The target is Transcription regulator PadR N-terminal domain-containing protein.

Target sequence: MHSNDAQMLVLTVLADGPLHGYAINTAIEELTGRKLGPGSLYGALSRLEARELIQPADQAAEAQERQRTMRITDAGRDQLRAELQQMARISAAGLRALGITPA

Starting binder sequence: SDEEEWEEELEELLDAIQEAIDEGGPESADELDRRFDAAEDAIADAPESSRSLVRLALRYVYDQADDRGMDRAKRRARRLIDEL

Computed backbone of the complex, before any changes:
């Protein structure tokens, strides 16, 4: 999985509310049929946090690190929206090229 | 940057460990040890800011090894977590 794909998947599942690290991967599996590898998950979380698109929720420091909860930020929601809008434009262009009327 | 290169190296090592766990079998045991050795070397340089996410990833590896009854891989993952 490309790193941009992993970041978008994480933002998508967090848009519905904060999740613990393991629950993020479970949600991605429910959405896509597959889990991220632990390195891919770490890298996506690290890069999203550095970009301030996600952040730890309260109590991460009080729990063992495996209980760390992450939440999407307003900037993260804006980024996800922009990516989804671009995908919609590409989909529409592809359907037009195939002679399929876009919705 | 040196931090970006370290993170990419660690990502690849963690995913490679998981691939060896997923394959299982006796042929993968030596390969799994080599991958844990490389990860241990990389983790020795982990910045403080990265340690909580690295522990999260290693706990995932631990749980996957535990679910598959891979006692050595499980112990190696736990030792790395404890070193952080």
């Amino acid at each position: 999985m490309h790193s941009n794909d992993a970041q978008m998947l994480v933002l998508t599942v967090l848009a519905d509310g904060p999740l613990h690290g393991y629950a993020i991967n479970t949600a991605i599996e429910e959405l896509t049929g597959r889990k991220l590898g632990p390195g891919s998950l770490y890298g996506a979380l690290s890069r999203l946090e550095a970009r301030e698109l996600i952040q730890p929720a309260d109590q991460a420091a009080e729990a063992q690190e495996r209980q760390r909860t992450m939440r999407i930020t307003d900037a993260g929601r804006d980024q996800l929206r922009a990516e989804l809008q671009q995908m919609a434009r590409i989909s529409a262009a592809g359907l037009r090229a195939l002679g399929i009327t876009p919705a | 940057s040196d931090e970006e290169e370290w993170e990419e190296e660690l990502e690849e090592l963690l995913d490679a460990i998981q691939e060896a766990i997923d394959e299982g079998g006796p042929e993968s045991a030596d390969e799994l040890d080599r991958r844990f050795d490389a990860a241990e070397d990389a983790i020795a340089d982990a910045p403080e800011s990265s340690r909580s996410l690295v522990r999260l990833a290693l706990r995932y590896v631990y749980d996957q090894a535990d679910d598959r009854g891979m006692d050595r891989a499980k112990r190696r993952a736990r030792r790395l977590i404890d070193e952080l």

All structures and effects described here are a model's predictions, plausible but untested by experiment.

## Mutant 1

We change L to E at position 14, where the leucine, on the binder's first helix, rests against target P38 and G39. Benchmarked against the incumbent (the best design so far, here the starting one), the mutant ranks far lower for predicted binding. The model finds no reliable placement for it. Proline and glycine offer no side-chain partner for a charge, so burying glutamate here is probably costly.

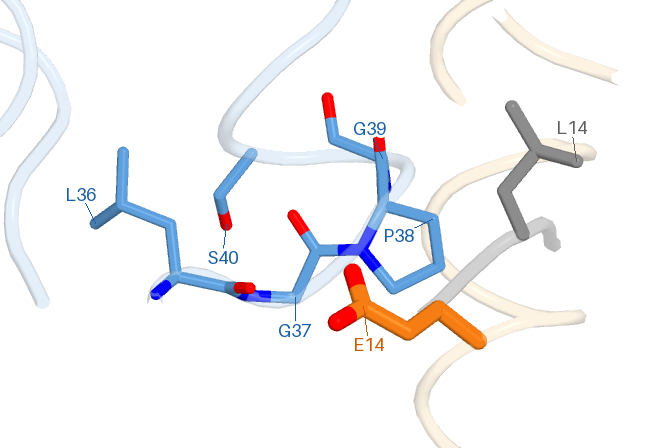
L to E at position 14, overlaid on the earlier pose near target P38 and G39, with the old side chain gray, the new one orange and target residues blue. Only one of the repeated predictions is pictured each time, with dashes for its possible hydrogen bonds; only those that persist from model to model count as bonds in the text.

## Mutant 2

We change A to Y at position 57, in the binder's third helix, where alanine touches target P38. Carrying this change, the binder is severely impaired in predicted binding relative to the incumbent. No trustworthy complex emerges, likely because the aromatic ring cannot fit where a methyl group sat.

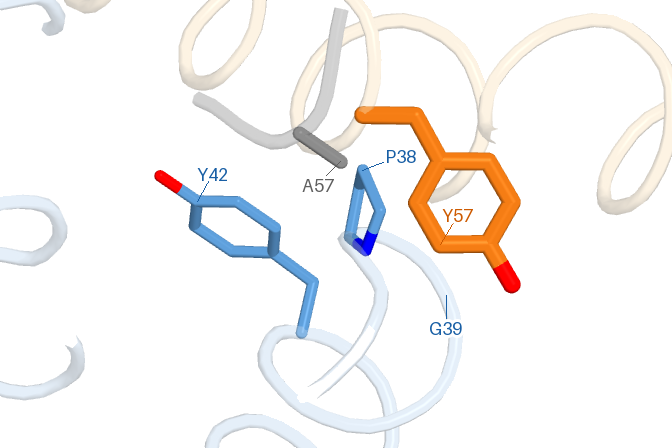
A to Y at position 57, with target P38, G39 and Y42.

## Mutant 3

We change E to R at position 11. This glutamate lies against target G39, Y42 and G43 and forms a salt bridge with R47. On assessment, the mutant is predicted to underperform the incumbent by a wide margin. The arginine keeps only the G39 contact, and binder D15 loses its hydrogen bond to the target's S40 backbone. Reversing the charge beside R47 probably turns attraction into repulsion.

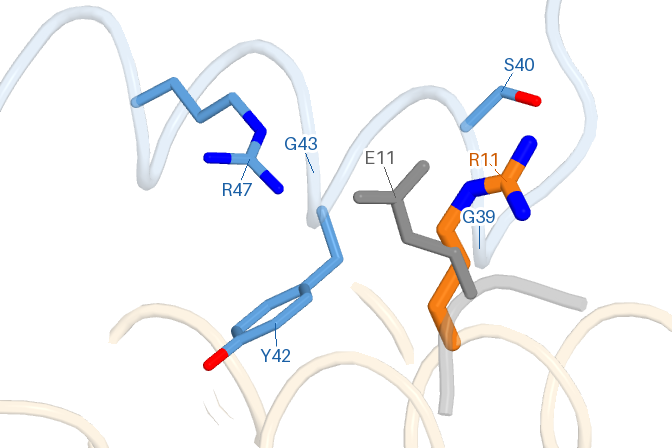
E to R at position 11, with target G39, Y42, G43 and R47.

## Mutant 4

We change V to M at position 54, L to Y at 56 and Y to R at 60. The old residues touch target Y42, G21 and P38, respectively. Against the incumbent, this mutant ranks far lower for computed binding. It cannot be docked with confidence. Added bulk and charge may disrupt the third helix's packing, but we cannot single out a culprit.

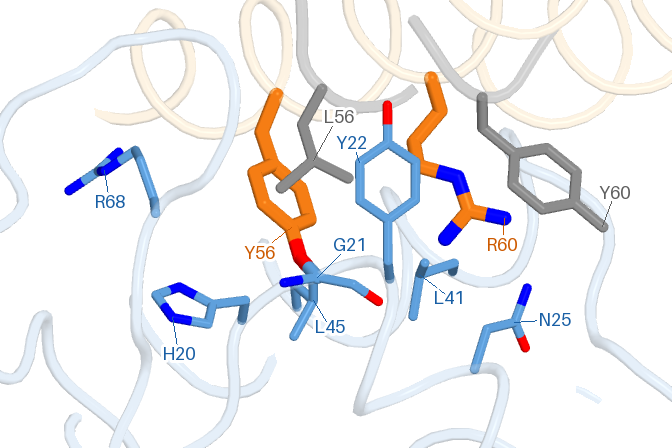
L to Y at position 56 and Y to R at 60, with target G21, Y22, N25 and L41.

## Mutant 5

We change R to K at position 55, R to S at 59 and D to S at 63. Binder R55 touches target E65, R59 sits near the like-charged target R66, and D63 hydrogen-bonds to target Y22. With these changes, predicted binding is essentially unchanged from the incumbent's. K55 still touches E65, S59 only grazes the target, and S63 has no lasting contact. Relieved repulsion may offset the lost hydrogen bond, or neither may matter much.

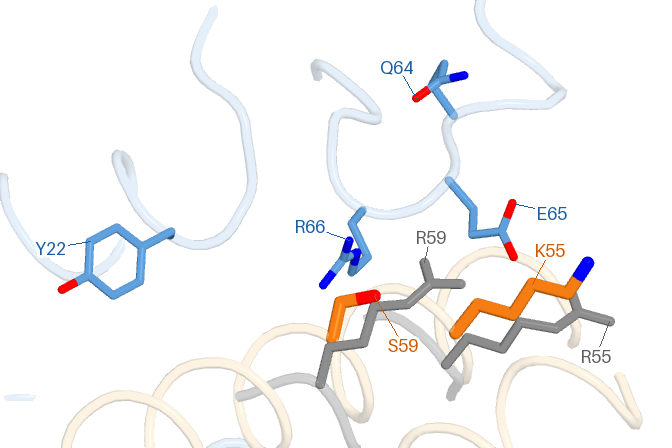
R to K at position 55 and R to S at 59, with target E65 and R66.

## Mutant 6

We change Y to W at position 60, where tyrosine leans on target P38. Assessed in the model, the mutant performs like the incumbent. Tryptophan keeps P38 and reaches target Y22, N25 and K35, while binder D63 loses its hydrogen bond to Y22. There seems to be room for either ring, but touching more of the target does not guarantee a gain.

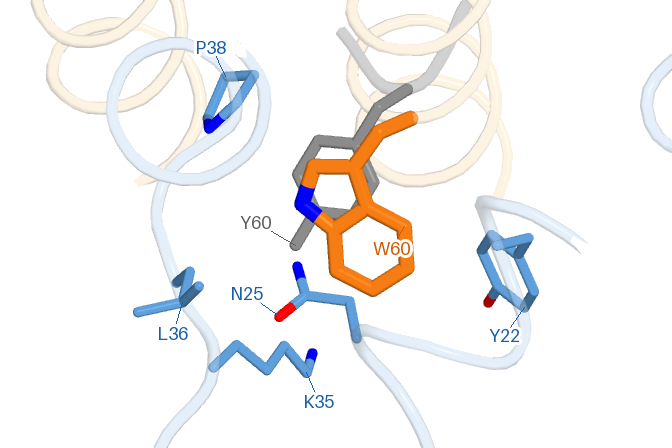
Y to W at position 60, with target Y22, N25, K35 and P38.

## Mutant 7

We change Y to R at position 62, a third-helix site with no persistent target contact. Benchmarked against the incumbent, the mutant ranks higher for predicted binding and takes its place. The arginine sits near target R66, a like-charge pairing that does not explain the gain. Elsewhere, binder L56 gains target Y42 and E65, and binder L53 gains G43, while the first helix loses some contacts. The benefit may come indirectly from this resettling.

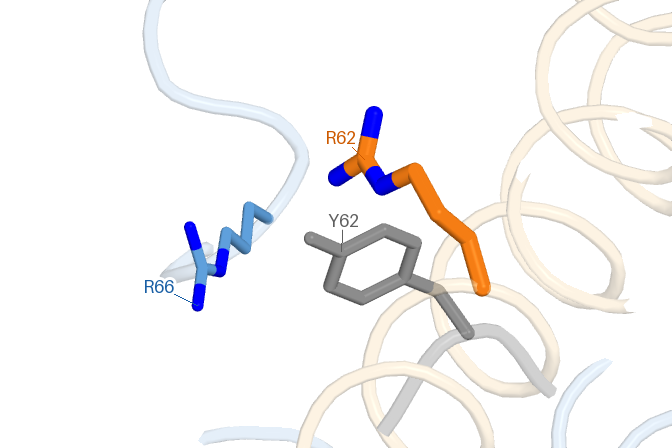
Y to R at position 62, with target R66.

## Mutant 8

We change Q to Y at position 18, R to M at 55 and R to E at 59. Binder Q18 touches target P38, R55 brushes target E65, and R59 now forms a salt bridge with E65. Carrying these changes, the binder is greatly impaired in predicted binding relative to the incumbent. Y18 keeps P38, but M55 disengages, E59 only skims target Q67, and the binder shifts. An acid near the acidic E65 may be unwelcome, though no change is tested alone.

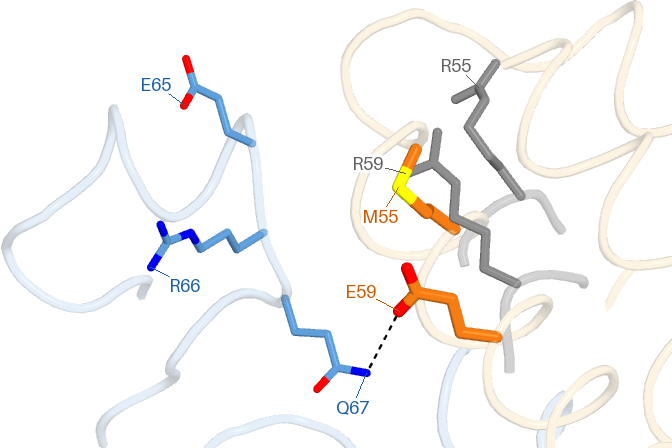
R to M at position 55 and R to E at 59, with target E65, R66 and Q67.

## Mutant 9

We change R to A at position 34, A to V at 57 and R to I at 59. Binder R34, in the second helix, makes no regular target contact; A57 touches target P38, and R59 pairs with target E65. The mutant is predicted to underperform the incumbent. V57 meets P38 and Y42, I59 lies against E65, and A34 stays unengaged. The binder moves, and its D15 loses its hydrogen bonds to target S40. Valine may be wedging the surfaces apart, although the other changes could contribute.

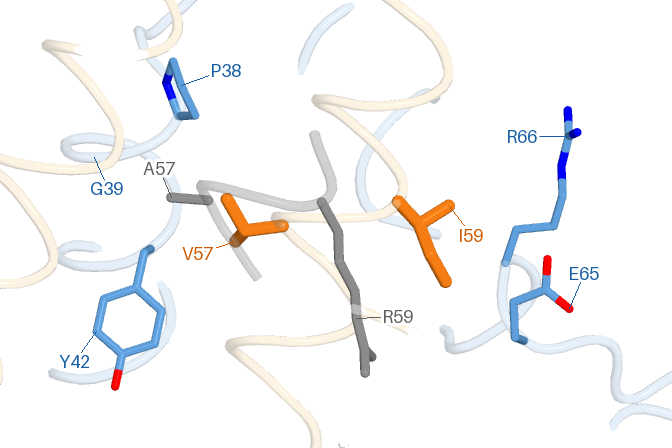
A to V at position 57 and R to I at 59, with target P38, Y42 and E65.

## Mutant 10

We change S to A at position 28, L to Q at 56 and R to I at 59. Binder S28 has no stable target contact, L56 touches target Y42 and E65, and R59 has its salt bridge to E65. Against the incumbent, this mutant ranks higher for predicted binding, so all its changes carry forward, along with R62.

Q56 packs against target Y42 and R68 and hydrogen-bonds to the backbone of R66 and R68, while its own backbone bonds to Q67. I59 rests on E65, and A28 remains unengaged. A loop exposes backbone groups that an amide can satisfy and leucine cannot, which makes glutamine a plausible contributor, though its share is not isolated.

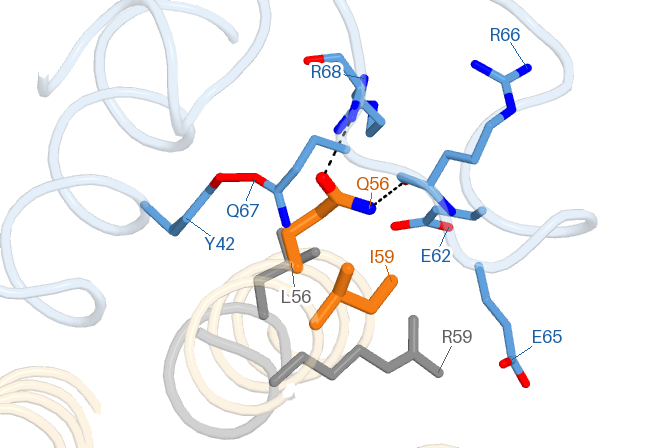
L to Q at position 56 and R to I at 59, with target Y42 and E65 through R68.

## Mutant 11

We change E to N at position 11, Q to M at 56 and R to H at 62. Binder E11 touches target G39 and pairs with R47, Q56 bonds to the target loop, and R62 now makes a salt bridge and a hydrogen bond with target E65. With these changes, the binder is impaired in predicted binding relative to the incumbent. N11 keeps only G39, M56 lies against Y42 and E65, and H62 just brushes R66. Each change removes polar links, so the cost may be shared.

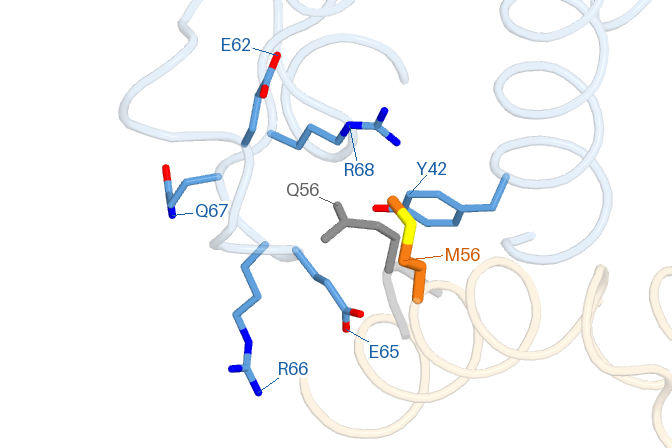
Q to M at position 56, with target Y42 and E65 through R68.

## Mutant 12

We change R to E at position 55. The arginine now lies against target E62, hydrogen-bonds to its backbone and forms a salt bridge with E65. On assessment, the mutant's predicted binding is about level with the incumbent's. E55 makes no sustained contact, and binder Q56 loses its hydrogen bonds to target R66 and R68. The contacts do not explain this tolerance, which warns us against treating every modelled bond as essential.

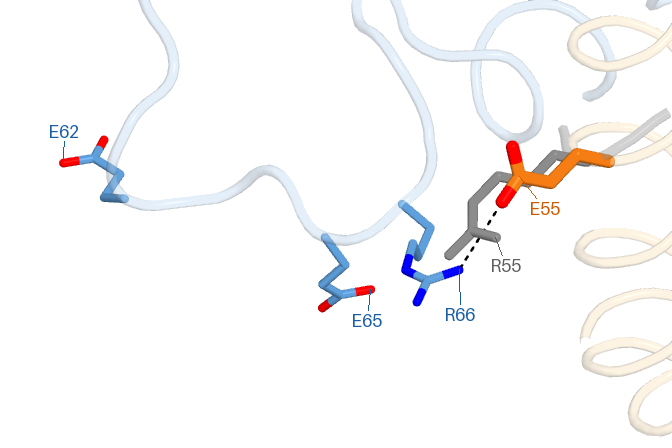
R to E at position 55, with target E62, E65 and R66.

## Mutant 13

We change only A to V at position 57, where alanine now touches target P38 and Y42. Benchmarked against the incumbent, the mutant ranks far lower for predicted binding. Valine adds target G39, but binder L14 loses that contact, and binder R55 and Q56 lose bonds to the target loop. Even this small, branched side chain appears too large, supporting our suspicion from mutant 9.

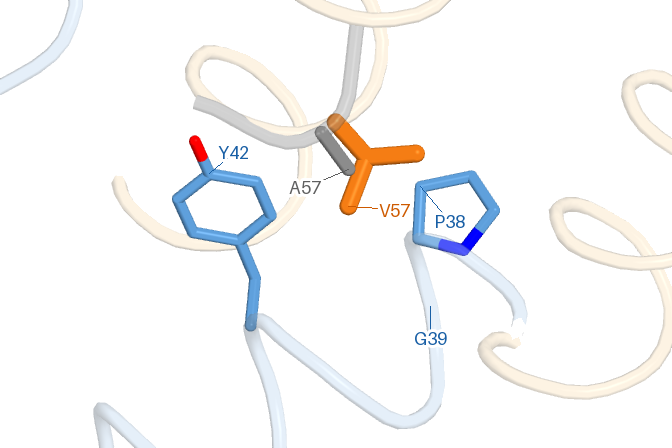
A to V at position 57, with target P38, G39 and Y42.

## Mutant 14

We change Q to L at position 56, A to L at 57 and I to R at 59. These residues respectively grip the target loop, touch target P38 and Y42, and rest on target E65. Carrying these changes, the binder is severely impaired in computed binding relative to the incumbent. The model cannot settle on a pose. L56 and R59 were both accommodated in earlier incumbents, so crowding by L57 is the likeliest cause.

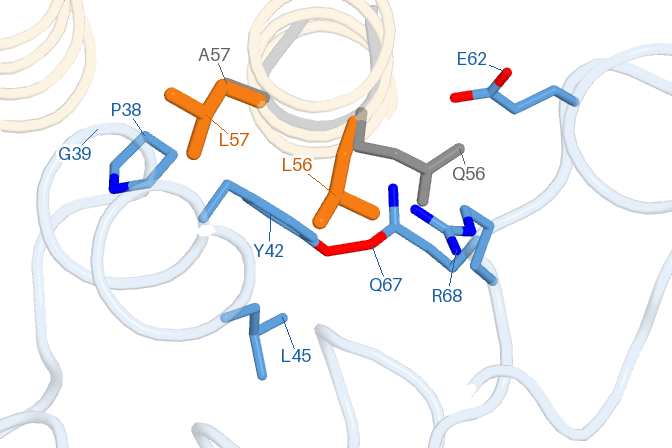
Q to L at position 56 and A to L at 57, overlaid on the earlier pose with target P38, Y42 and R68.

## Mutant 15

We change D to I at position 15, Q to V at 18 and A to E at 57. Binder D15 lies against target G37 and G39 and hydrogen-bonds to G39 and S40; Q18 touches P38, and A57 touches P38 and Y42. The mutant is predicted to fall far short of the incumbent. No dependable complex forms in the model. Isoleucine cannot replace aspartate's hydrogen bonds, and glutamate brings bulk and charge to a tight site; either might suffice.

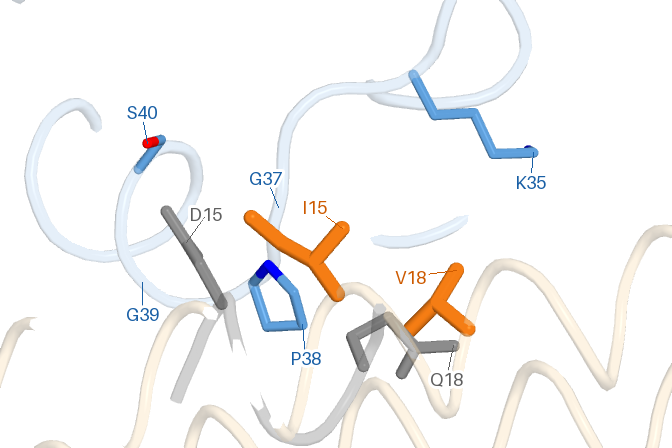
D to I at position 15 and Q to V at 18, with target G37 through S40.

## Mutant 16

We change S to E at position 52, Q to L at 56 and D to S at 82. Binder S52 hydrogen-bonds to target E62, Q56 bonds to the target loop, and D82, in the fourth helix, sits near the like-charged target E65. Against the incumbent, this mutant ranks lower for predicted binding. E52 gains a salt bridge with target R68 and S82 is unengaged, while L56 touches Y42 and E65 without hydrogen bonding. As in mutant 11, a nonpolar residue at 56 may be part of the cost.

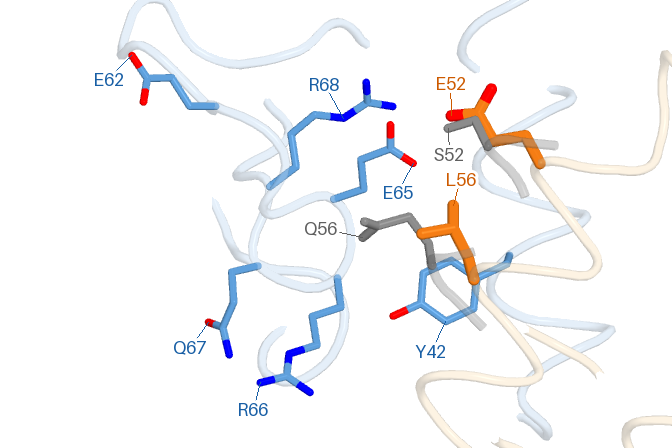
S to E at position 52 and Q to L at 56, with target Y42, E62, E65 and R68.

## Mutant 17

We change L to M at position 53, R to Q at 55 and Q to E at 56. Binder L53 touches target Y42, R55 engages target E62 and E65, and Q56 bonds to the target loop. With these changes, predicted binding is about the same as the incumbent's. M53 keeps Y42, while Q55 disengages. E56 retains Y42 and the backbone bond to Q67 and forms a salt bridge with R68, which may compensate for the lost hydrogen bonds.

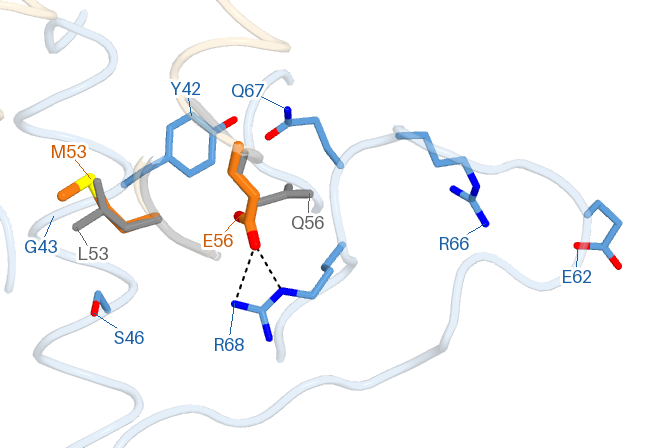
L to M at position 53 and Q to E at 56, with target Y42, Q67 and R68.

## What this target wants

The best design is mutant 10, whose predicted binding is far better than the start's, with a confidently modelled interface. It carries S to A at position 28, L to Q at 56, R to I at 59 and Y to R at 62.

Final binder sequence: SDEEEWEEELEELLDAIQEAIDEGGPEAADELDRRFDAAEDAIADAPESSRSLVRQALIYVRDQADDRGMDRAKRRARRLIDEL

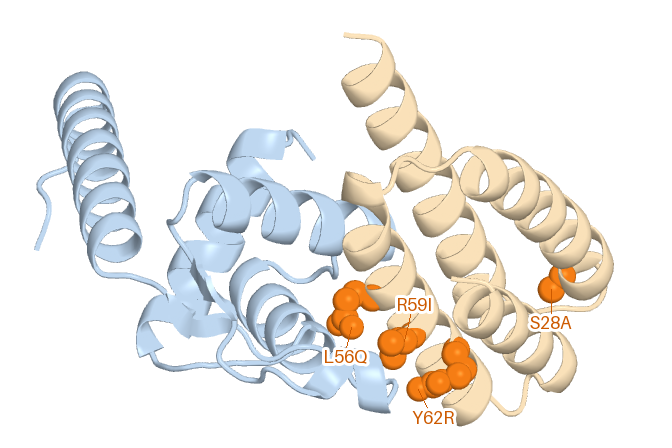
The final complex, with the target pale blue, the binder pale orange and the side chains that differ from the start as orange spheres.

The predictions favor a close fit of the binder's first and third helices around target P38, G39 and Y42. On the first helix, they favor an acid at 11 facing target R47 and leucine at 14. Aspartate at 15, hydrogen-bonded to target G39 and S40, also looks worth keeping, though it is never changed alone.

On the third helix, they favor alanine at 57, with nonpolar packing at 53 and either tyrosine or tryptophan at 60. Toward the target's E65 to R68 loop, they favor arginine over tyrosine at 62 and, on evidence from combined changes, glutamine or glutamate at 56 alongside isoleucine at 59. Position 55 is permissive despite its contacts.

Above all, the predictions argue against a positive charge at binder position 11, an acid at 14 and anything larger than alanine at 57.